Nanobody design against a DUF1641 domain-containing protein

The target was a DUF1641 domain-containing protein from Enterobacterales, possibly a single domain of it.

Target sequence: MPAADIDVMWTKLLKEDAGSRKMILEEIHELIRDGEIETAKGMLRTLIKVTCGFPAISNEVGRNSKSIMRMLSPDTDPGVKAFMAVVKAAERQSLKML

Starting nanobody, numbered sequentially along the chain: QVQLVESGGGLVQTGGSLRLSCAASGRTSSINAMGWFRQAPGKEREFVSSISKAGVVTFYANSVKGRFTISRDNAKNTVYLQMNSLKAEDTAVYYCAALTDPMGIWFDEKSYDYWGQGTQVTVSS

Modelled complex:
């Protein structure tokens, strides 16, 4: 399946269904609690990409979008404060979508 | 490297139950989701069910919703598929699969990197 079709499928799952967004957010929180940070980063990046977009997160946390995308890239080690600020912003933005 | 070993397949009558297990070994920390697929004779392999790493998110094919339940025991690196109310059309080789790409789609076969050798489930009428 082409990458664009994958994004369309994730968008349908997450952008249109608040219940699914809540479940993905809960999965992310459990991953963070378990120390599974690489998986949490990937899921968080997908959630942001297909729901609110990086500009919304950028505006809320005061960091440019490229810096946020790099923070969520594989094998990066962002500071805890910066990472958690992005997690909280994604959660707030996801709840705003209804 | 990840290795997956399925077990629990067999012959069962229509309406019966089976429980499949899939034990993962090797670099299991790299696994982001696990799933079950099945292939009946002469048909393409199809998605059955998947479960997220923390176990919070599950997916089911429409043909199995309400009859099959996926679960996992992270301490044992094992995923289970409880199959109830089995039908003749459930007859297939069932494959366990693991997904390591965090951007992968959990119901899309092409997103899965590692596969077990399969276990036969036969439902007799």
């Amino acid at each position: 399946m082409p990458a664009a079709d994958i994004d369309v499928m994730w968008t349908k799952l997450l952008k249109e269904d608040a219940g699914s967004r809540k479940m993905i957010l809960e999965e992310i929180h459990e991953l963070i609690r378990d120390g599974e940070i690489e998986t949490a980063k990937g899921m968080l990046r997908t959630l942001i990409k297909v729901t609110c977009g990086f500009p919304a997160i950028s505006n809320e946390v005061g960091r440019n979008s490229k810096s946020i995308m790099r923070m969520l890239s594989p094998d990066t080690d962002p500071g805890v404060k910066a990472f958690m600020a992005v997690v909280k912003a994604a959660e707030r933005q996801s709840l705003k979508m209804l | 490297q990840v290795q997956l070993v399925e077990s629990g397949g067999g012959l069962v009558q229509t309406g019966g139950s089976l429980r499949l297990s899939c034990a993962a070994s090797g670099r299991t920390s790299s696994i982001n989701a696990m799933g079950w697929f099945r292939q009946a004779p002469g048909k393409e392999r199809e998605f059955v069910s998947s479960i997220s790493k923390a176990g919070v998110v599950t997916f089911y094919a429409n043909s199995v919703k309400g009859r099959f339940t996926i679960s996992r025991d992270n301490a044992k690196n094992t995923v289970y598929l409880q199959m109830n109310s089995l039908k003749a059309e459930d007859t297939a080789v069932y494959y366990c699969a693991a997904l390591t790409d965090p951007m992968g789609i959990w119901f899309d076969e092409k997103s899965y990197d590692y596969w077990g050798q399969g276990t036969q489930v036969t439902v007799s009428s």

All structures and binding effects described here were computed, not measured.

The first candidate combined p.Val56Ile in CDR2 with p.Pro102Val and p.Ile105Asn in CDR3. For binding to the target, the set was predicted to be highly beneficial. Ile56 kept valine's contacts with target Met23, Glu26 and Glu27, and its longer side chain also reached Glu30. Val102 settled against target Gly42 and Met43, whereas proline had only grazed the surface. Asn105 retained target Met9 but gave up Ile6 and Trp10. Closer packing at 56 and 102 may have helped, though no replacement was tested alone. All three were carried forward as the current lead.

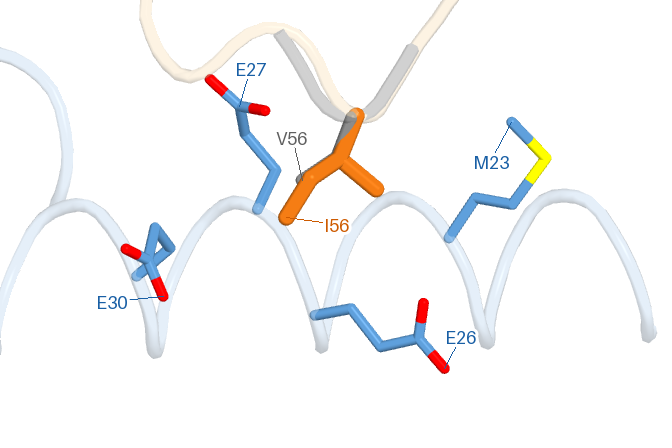
Binder p.Val56Ile beside target Met23, Glu26, Glu27 and Glu30, with the old side chain gray, the new one orange and target residues blue. Here and below, any dashes link polar atoms that lie close in one sampled model; only those that persist from model to model count as bonds in the text.

Engineered into the current lead, p.Lys110Ser was predicted to preserve binding. Neither residue at this CDR3 position made lasting contact with the target, which probably explained the indifference. Lys110 stayed.

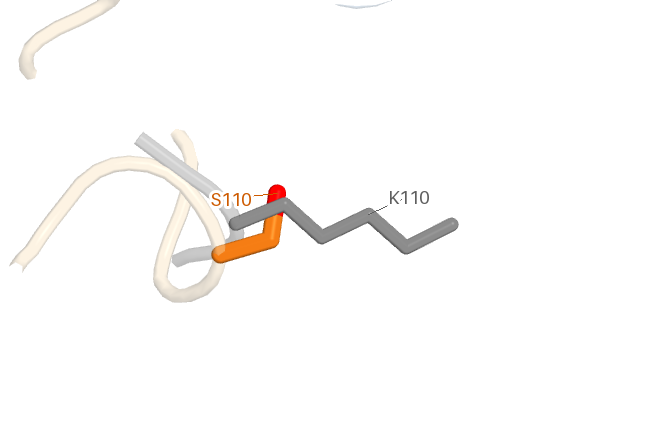
Binder p.Lys110Ser, with no target residue near enough to draw.

Next, p.Lys53Asp and p.Gly55Ile in CDR2 were examined with p.Gly104Met in CDR3. Predicted binding was greatly diminished, and the complex could not be modelled reliably. In the lead, Lys53 formed a salt bridge with target Glu36, Gly55 lay lightly against Glu27, and the Gly104 backbone hydrogen-bonded to Trp10. Aspartate facing Glu36 could have turned attraction into repulsion, but bulk replacing either glycine might also have contributed. The candidate was dropped.

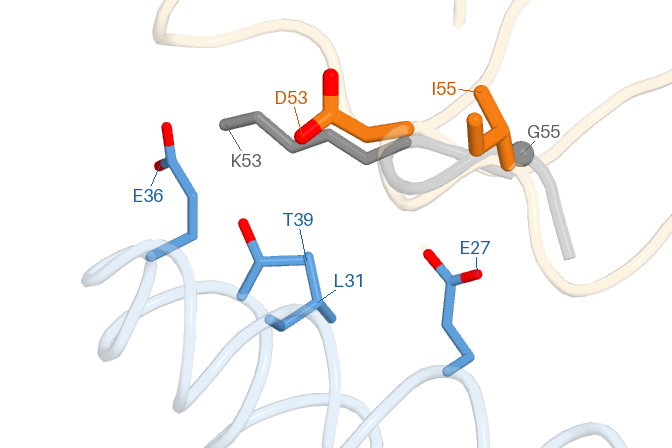
Binder p.Lys53Asp and p.Gly55Ile laid onto the earlier pose, near target Glu27, Leu31, Glu36 and Thr39.

For predicted binding, p.Asn105Met in CDR3 was neutral. Asparagine rested on target Met9, while the long, flexible methionine also reached Met1, Asp5 and Ile6. Wider contact near the target's N-terminus apparently offered little, and Asn105 was retained.

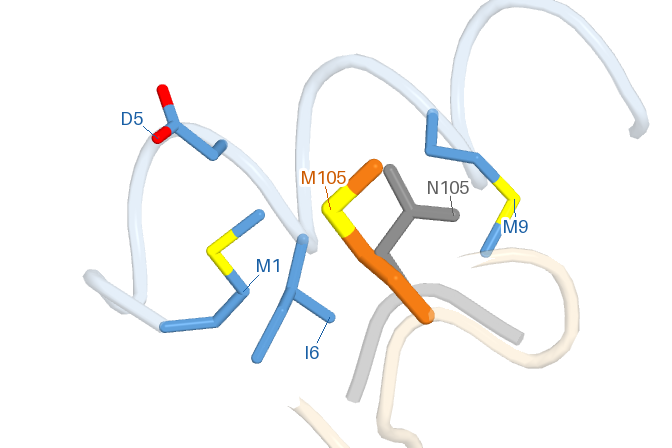
Binder p.Asn105Met with target Met1, Asp5, Ile6 and Met9.

Introduced into the current lead, p.Gly104Asp left computed binding about the same. The hydrogen bond to target Trp10 came from the binder's backbone and survived the added side chain, suggesting that glycine was not essential. The lead was unchanged.

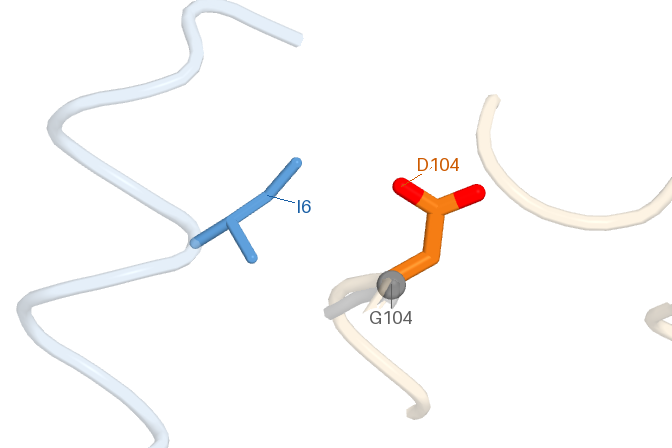
Binder p.Gly104Asp near target Ile6.

The CDR2 replacement p.Ala54Asp was then examined. Predicted binding fell sharply, and no dependable binding arrangement emerged. Ala54 had nestled against target Glu30 and Leu31, its backbone hydrogen-bonded to Glu27. A carboxylate between two glutamates and beside a leucine was probably both repelled and poorly solvated. Alanine stayed.

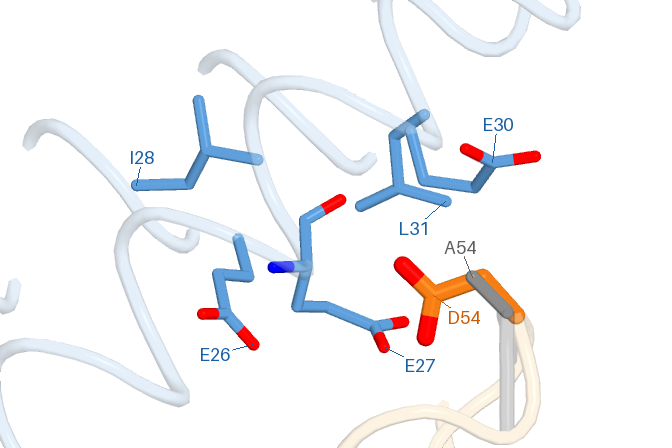
Binder p.Ala54Asp laid onto the earlier pose, among target Glu26, Glu27, Ile28, Glu30 and Leu31.

For binding to the target, p.Ala54Phe and p.Phe59Thr in CDR2 with p.Phe107Val in CDR3 were predicted to be strongly detrimental. Phe54 extended to target Asp34, but neighboring binder Lys53 lost its packing against Leu31, Glu36 and Thr39. Thr59 kept target Leu13 but not Trp10, and Val107 lost phenylalanine's contact with Met9. Crowding at 54 and the removal of aromatic surfaces were both plausible causes and could not be separated. None was kept.

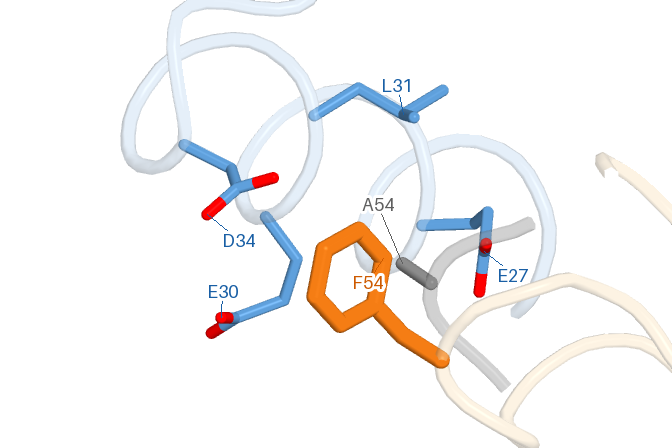
Binder p.Ala54Phe with target Glu27, Glu30, Leu31 and Asp34.

Engineered into the current lead, p.Trp106Ser in CDR3 tightened predicted binding. Tryptophan had lain against target Trp10 and Met43, whereas serine only brushed Met9, so local contacts did not explain the gain. Elsewhere, binder Lys53 gained a hydrogen bond to target Thr39, Ala54 packed against Glu27 and Met103 reached Ile24, although binder Asn32 and Ile56 lost some packing. Removing the bulky ring may have let the loops seat differently. This candidate became the current lead.

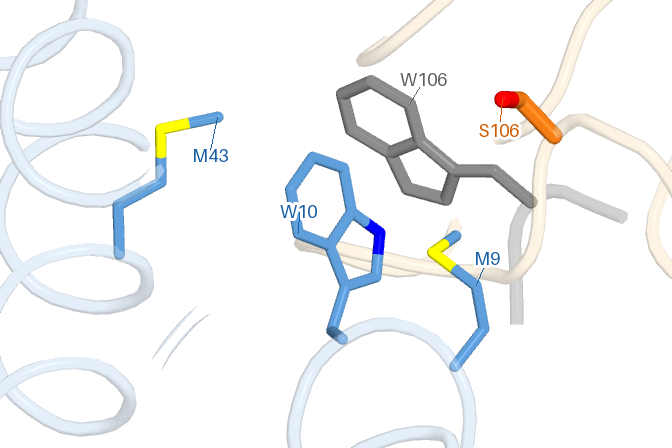
Binder p.Trp106Ser with target Met9, Trp10 and Met43.

Here p.Asp101Arg, also in CDR3, was examined. Modelled binding was enhanced by it. Aspartate had made no stable contact, but arginine reached target Asp5, lying against it and hydrogen-bonding to its backbone. Binder Ile56 also regained target Glu30. A long, positive side chain plausibly suited this acidic loop better than a short, negative one. Arg101 joined the current lead.

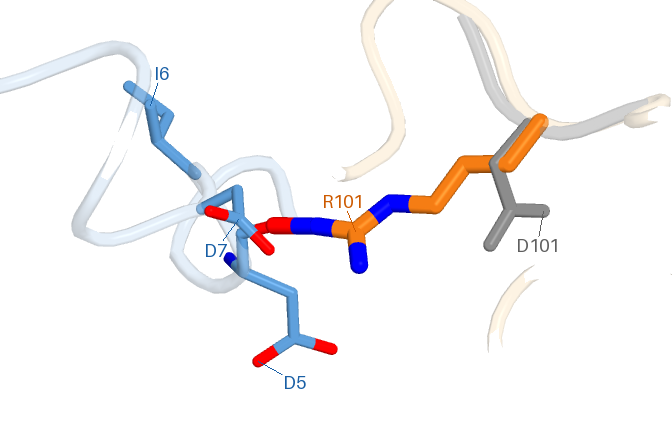
Binder p.Asp101Arg with target Asp5, Ile6 and Asp7.

Tried again on this lead, p.Lys110Ser was neutral for predicted binding. Both side chains remained clear of the target, and lysine was kept.

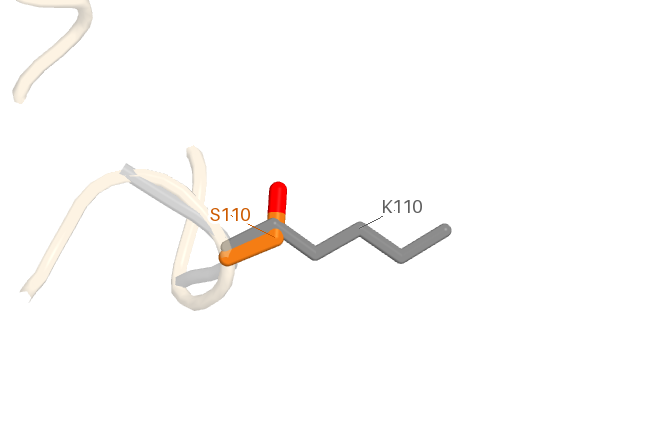
Binder p.Lys110Ser, again with no target residue close enough to show.

Placed in the current lead, p.Lys53Met loosened predicted binding. Methionine preserved the backbone hydrogen bond to target Glu27 and the packing against Leu31, Glu36 and Thr39. It could not supply the salt bridge to Glu36 or the hydrogen bond to Thr39, which suggested that lysine's charged tip mattered beyond its hydrocarbon stem. Lys53 stayed.

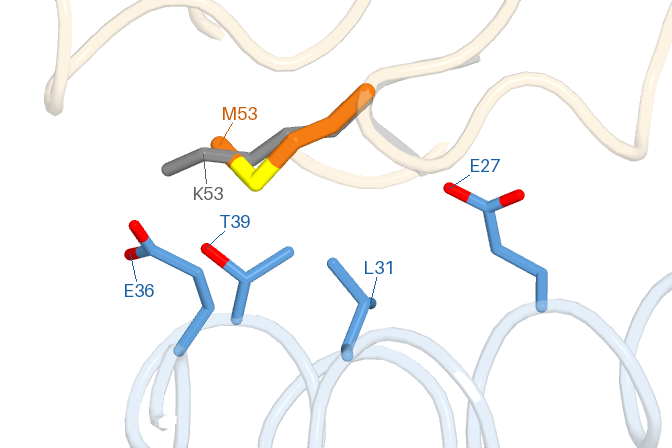
Binder p.Lys53Met with target Glu27, Leu31, Glu36 and Thr39.

The next candidate carried p.Phe59Tyr. Computed binding was essentially unaffected. Tyrosine held on to target Trp10 but left Leu13. Hydrogen bonds from binder Lys53 to target Thr39, Arg101 to Asp5 and Gly104 to Trp10 disappeared, while binder Val57 and Arg101 gained packing. These changes may have offset one another, and those bonds did not appear indispensable. Phe59 was retained.

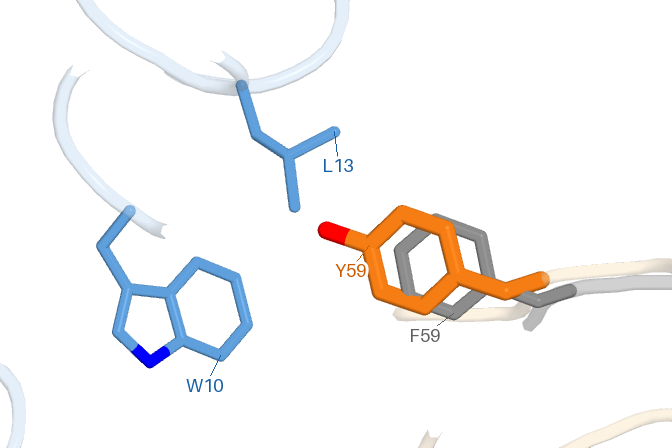
Binder p.Phe59Tyr with target Trp10 and Leu13.

For binding to the target, p.Lys53Arg, p.Gly55Leu and p.Phe107Leu together were predicted to be severely detrimental. The nanobody shifted position. Leu55 lodged against target Trp10, Met23 and Ile24, Arg53 lacked the Glu36 salt bridge despite its positive charge, and Leu107 slipped off Met9. Hydrogen bonds from binder Asn32 to target Thr39 and Ser52 to Glu27 were also lost. Bulk at 55 may have displaced CDR2, although it was never tested alone. The lead stood.

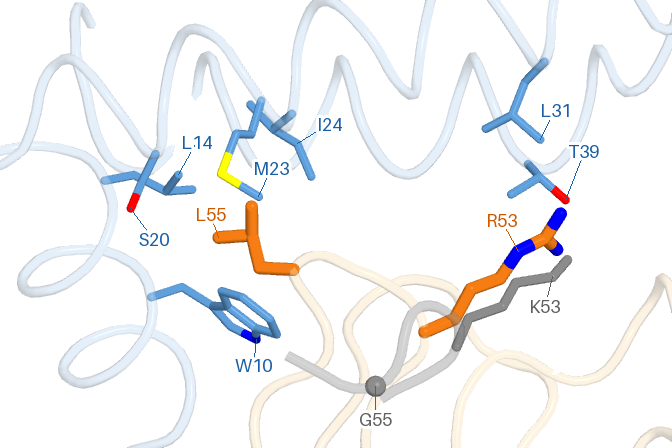
Binder p.Lys53Arg and p.Gly55Leu, with the old binder laid onto the new pose, near target Trp10, Leu14, Ser20, Met23, Ile24, Leu31 and Thr39.

Engineered into the current lead, p.Asn32Ser in CDR1 with p.Ser106Trp and p.Lys110Ser was predicted to preserve binding. Ser32 lost asparagine's hydrogen bond to target Thr39, the restored Trp106 leaned on Trp10, and Ser110 made no lasting contact. Serine's earlier advantage at 106 may therefore have depended on context, or been masked by the accompanying replacements. The set was not adopted.

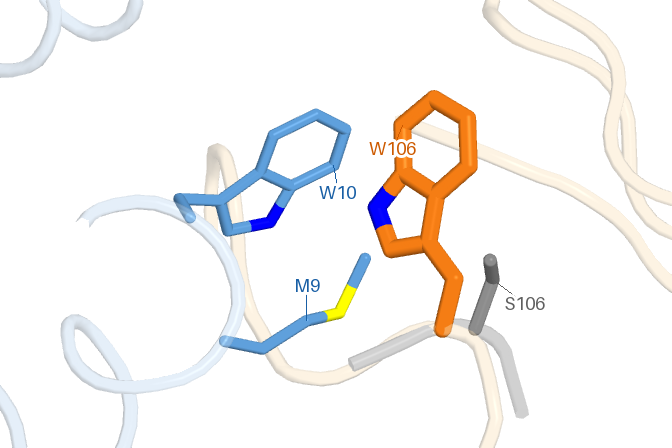
Binder p.Ser106Trp with target Met9 and Trp10.

Then p.Ser52Asp in CDR2 was examined. Predicted binding was drastically diminished, with no trustworthy model of the complex. Ser52 had hydrogen-bonded to target Glu27, which also engaged the CDR2 backbone. Aspartate likely removed a hydrogen-bond donor and set like charges against each other at this anchor. Serine stayed.

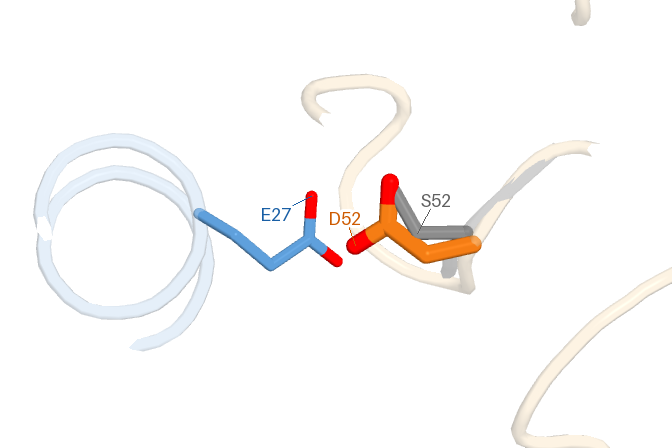
Binder p.Ser52Asp laid onto the earlier pose, beside target Glu27.

For predicted binding, p.Val57Ile in CDR2 was neutral. Isoleucine added target Trp10, Ile24 and Glu27 to valine's contact with Met23, while binder Ser52 lost its packing against Glu27. The extra methyl group seemed to fit without net benefit, and Val57 was kept.

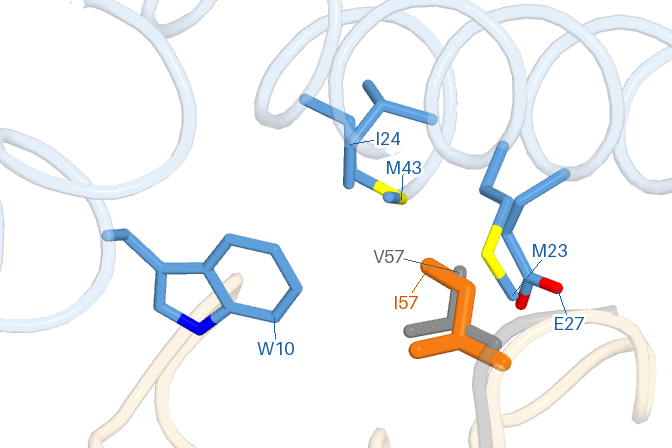
Binder p.Val57Ile with target Trp10, Met23, Ile24, Glu27 and Met43.

The best design overall carried p.Val56Ile, p.Asp101Arg, p.Pro102Val, p.Ile105Asn and p.Trp106Ser. It had a confidently modelled interface and was predicted to bind far better than the starting nanobody.

Final sequence: QVQLVESGGGLVQTGGSLRLSCAASGRTSSINAMGWFRQAPGKEREFVSSISKAGIVTFYANSVKGRFTISRDNAKNTVYLQMNSLKAEDTAVYYCAALTRVMGNSFDEKSYDYWGQGTQVTVSS

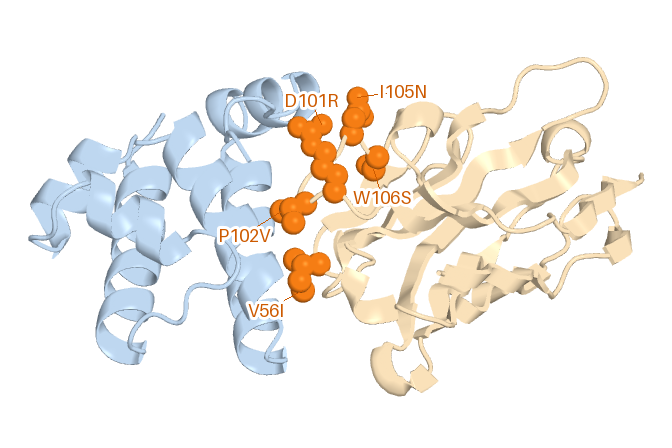
The whole final complex, with the target pale blue, the binder pale orange and side chains that differ from the start as orange spheres.

Overall, the predictions favored a compact CDR2 wrapped around target Glu27: a small hydrogen-bond donor at binder position 52, lysine at 53 facing target Glu36, alanine at 54 and glycine at 55. In the best design, nonpolar binder residues Ile56, Val57, Phe59, Val102, Met103 and Phe107 covered the target's helical surface around Met9, Trp10, Leu13, Met23, Ile24 and Met43. Arginine was preferred to aspartate at binder position 101, near target Asp5, and serine at 106 did at least as well as tryptophan. Binder positions 57, 104, 105 and 110 tolerated the single replacements tried, as did 59 with its aromatic ring retained.

The predictions argued most clearly against aspartate at binder position 52 or 54 and against removing the positive charge at 53. Bulk at 54 or 55 and loss of the aromatic ring at 59 or 107 were also suspect, but only as parts of combinations. Broader contact alone did not reliably improve predicted binding.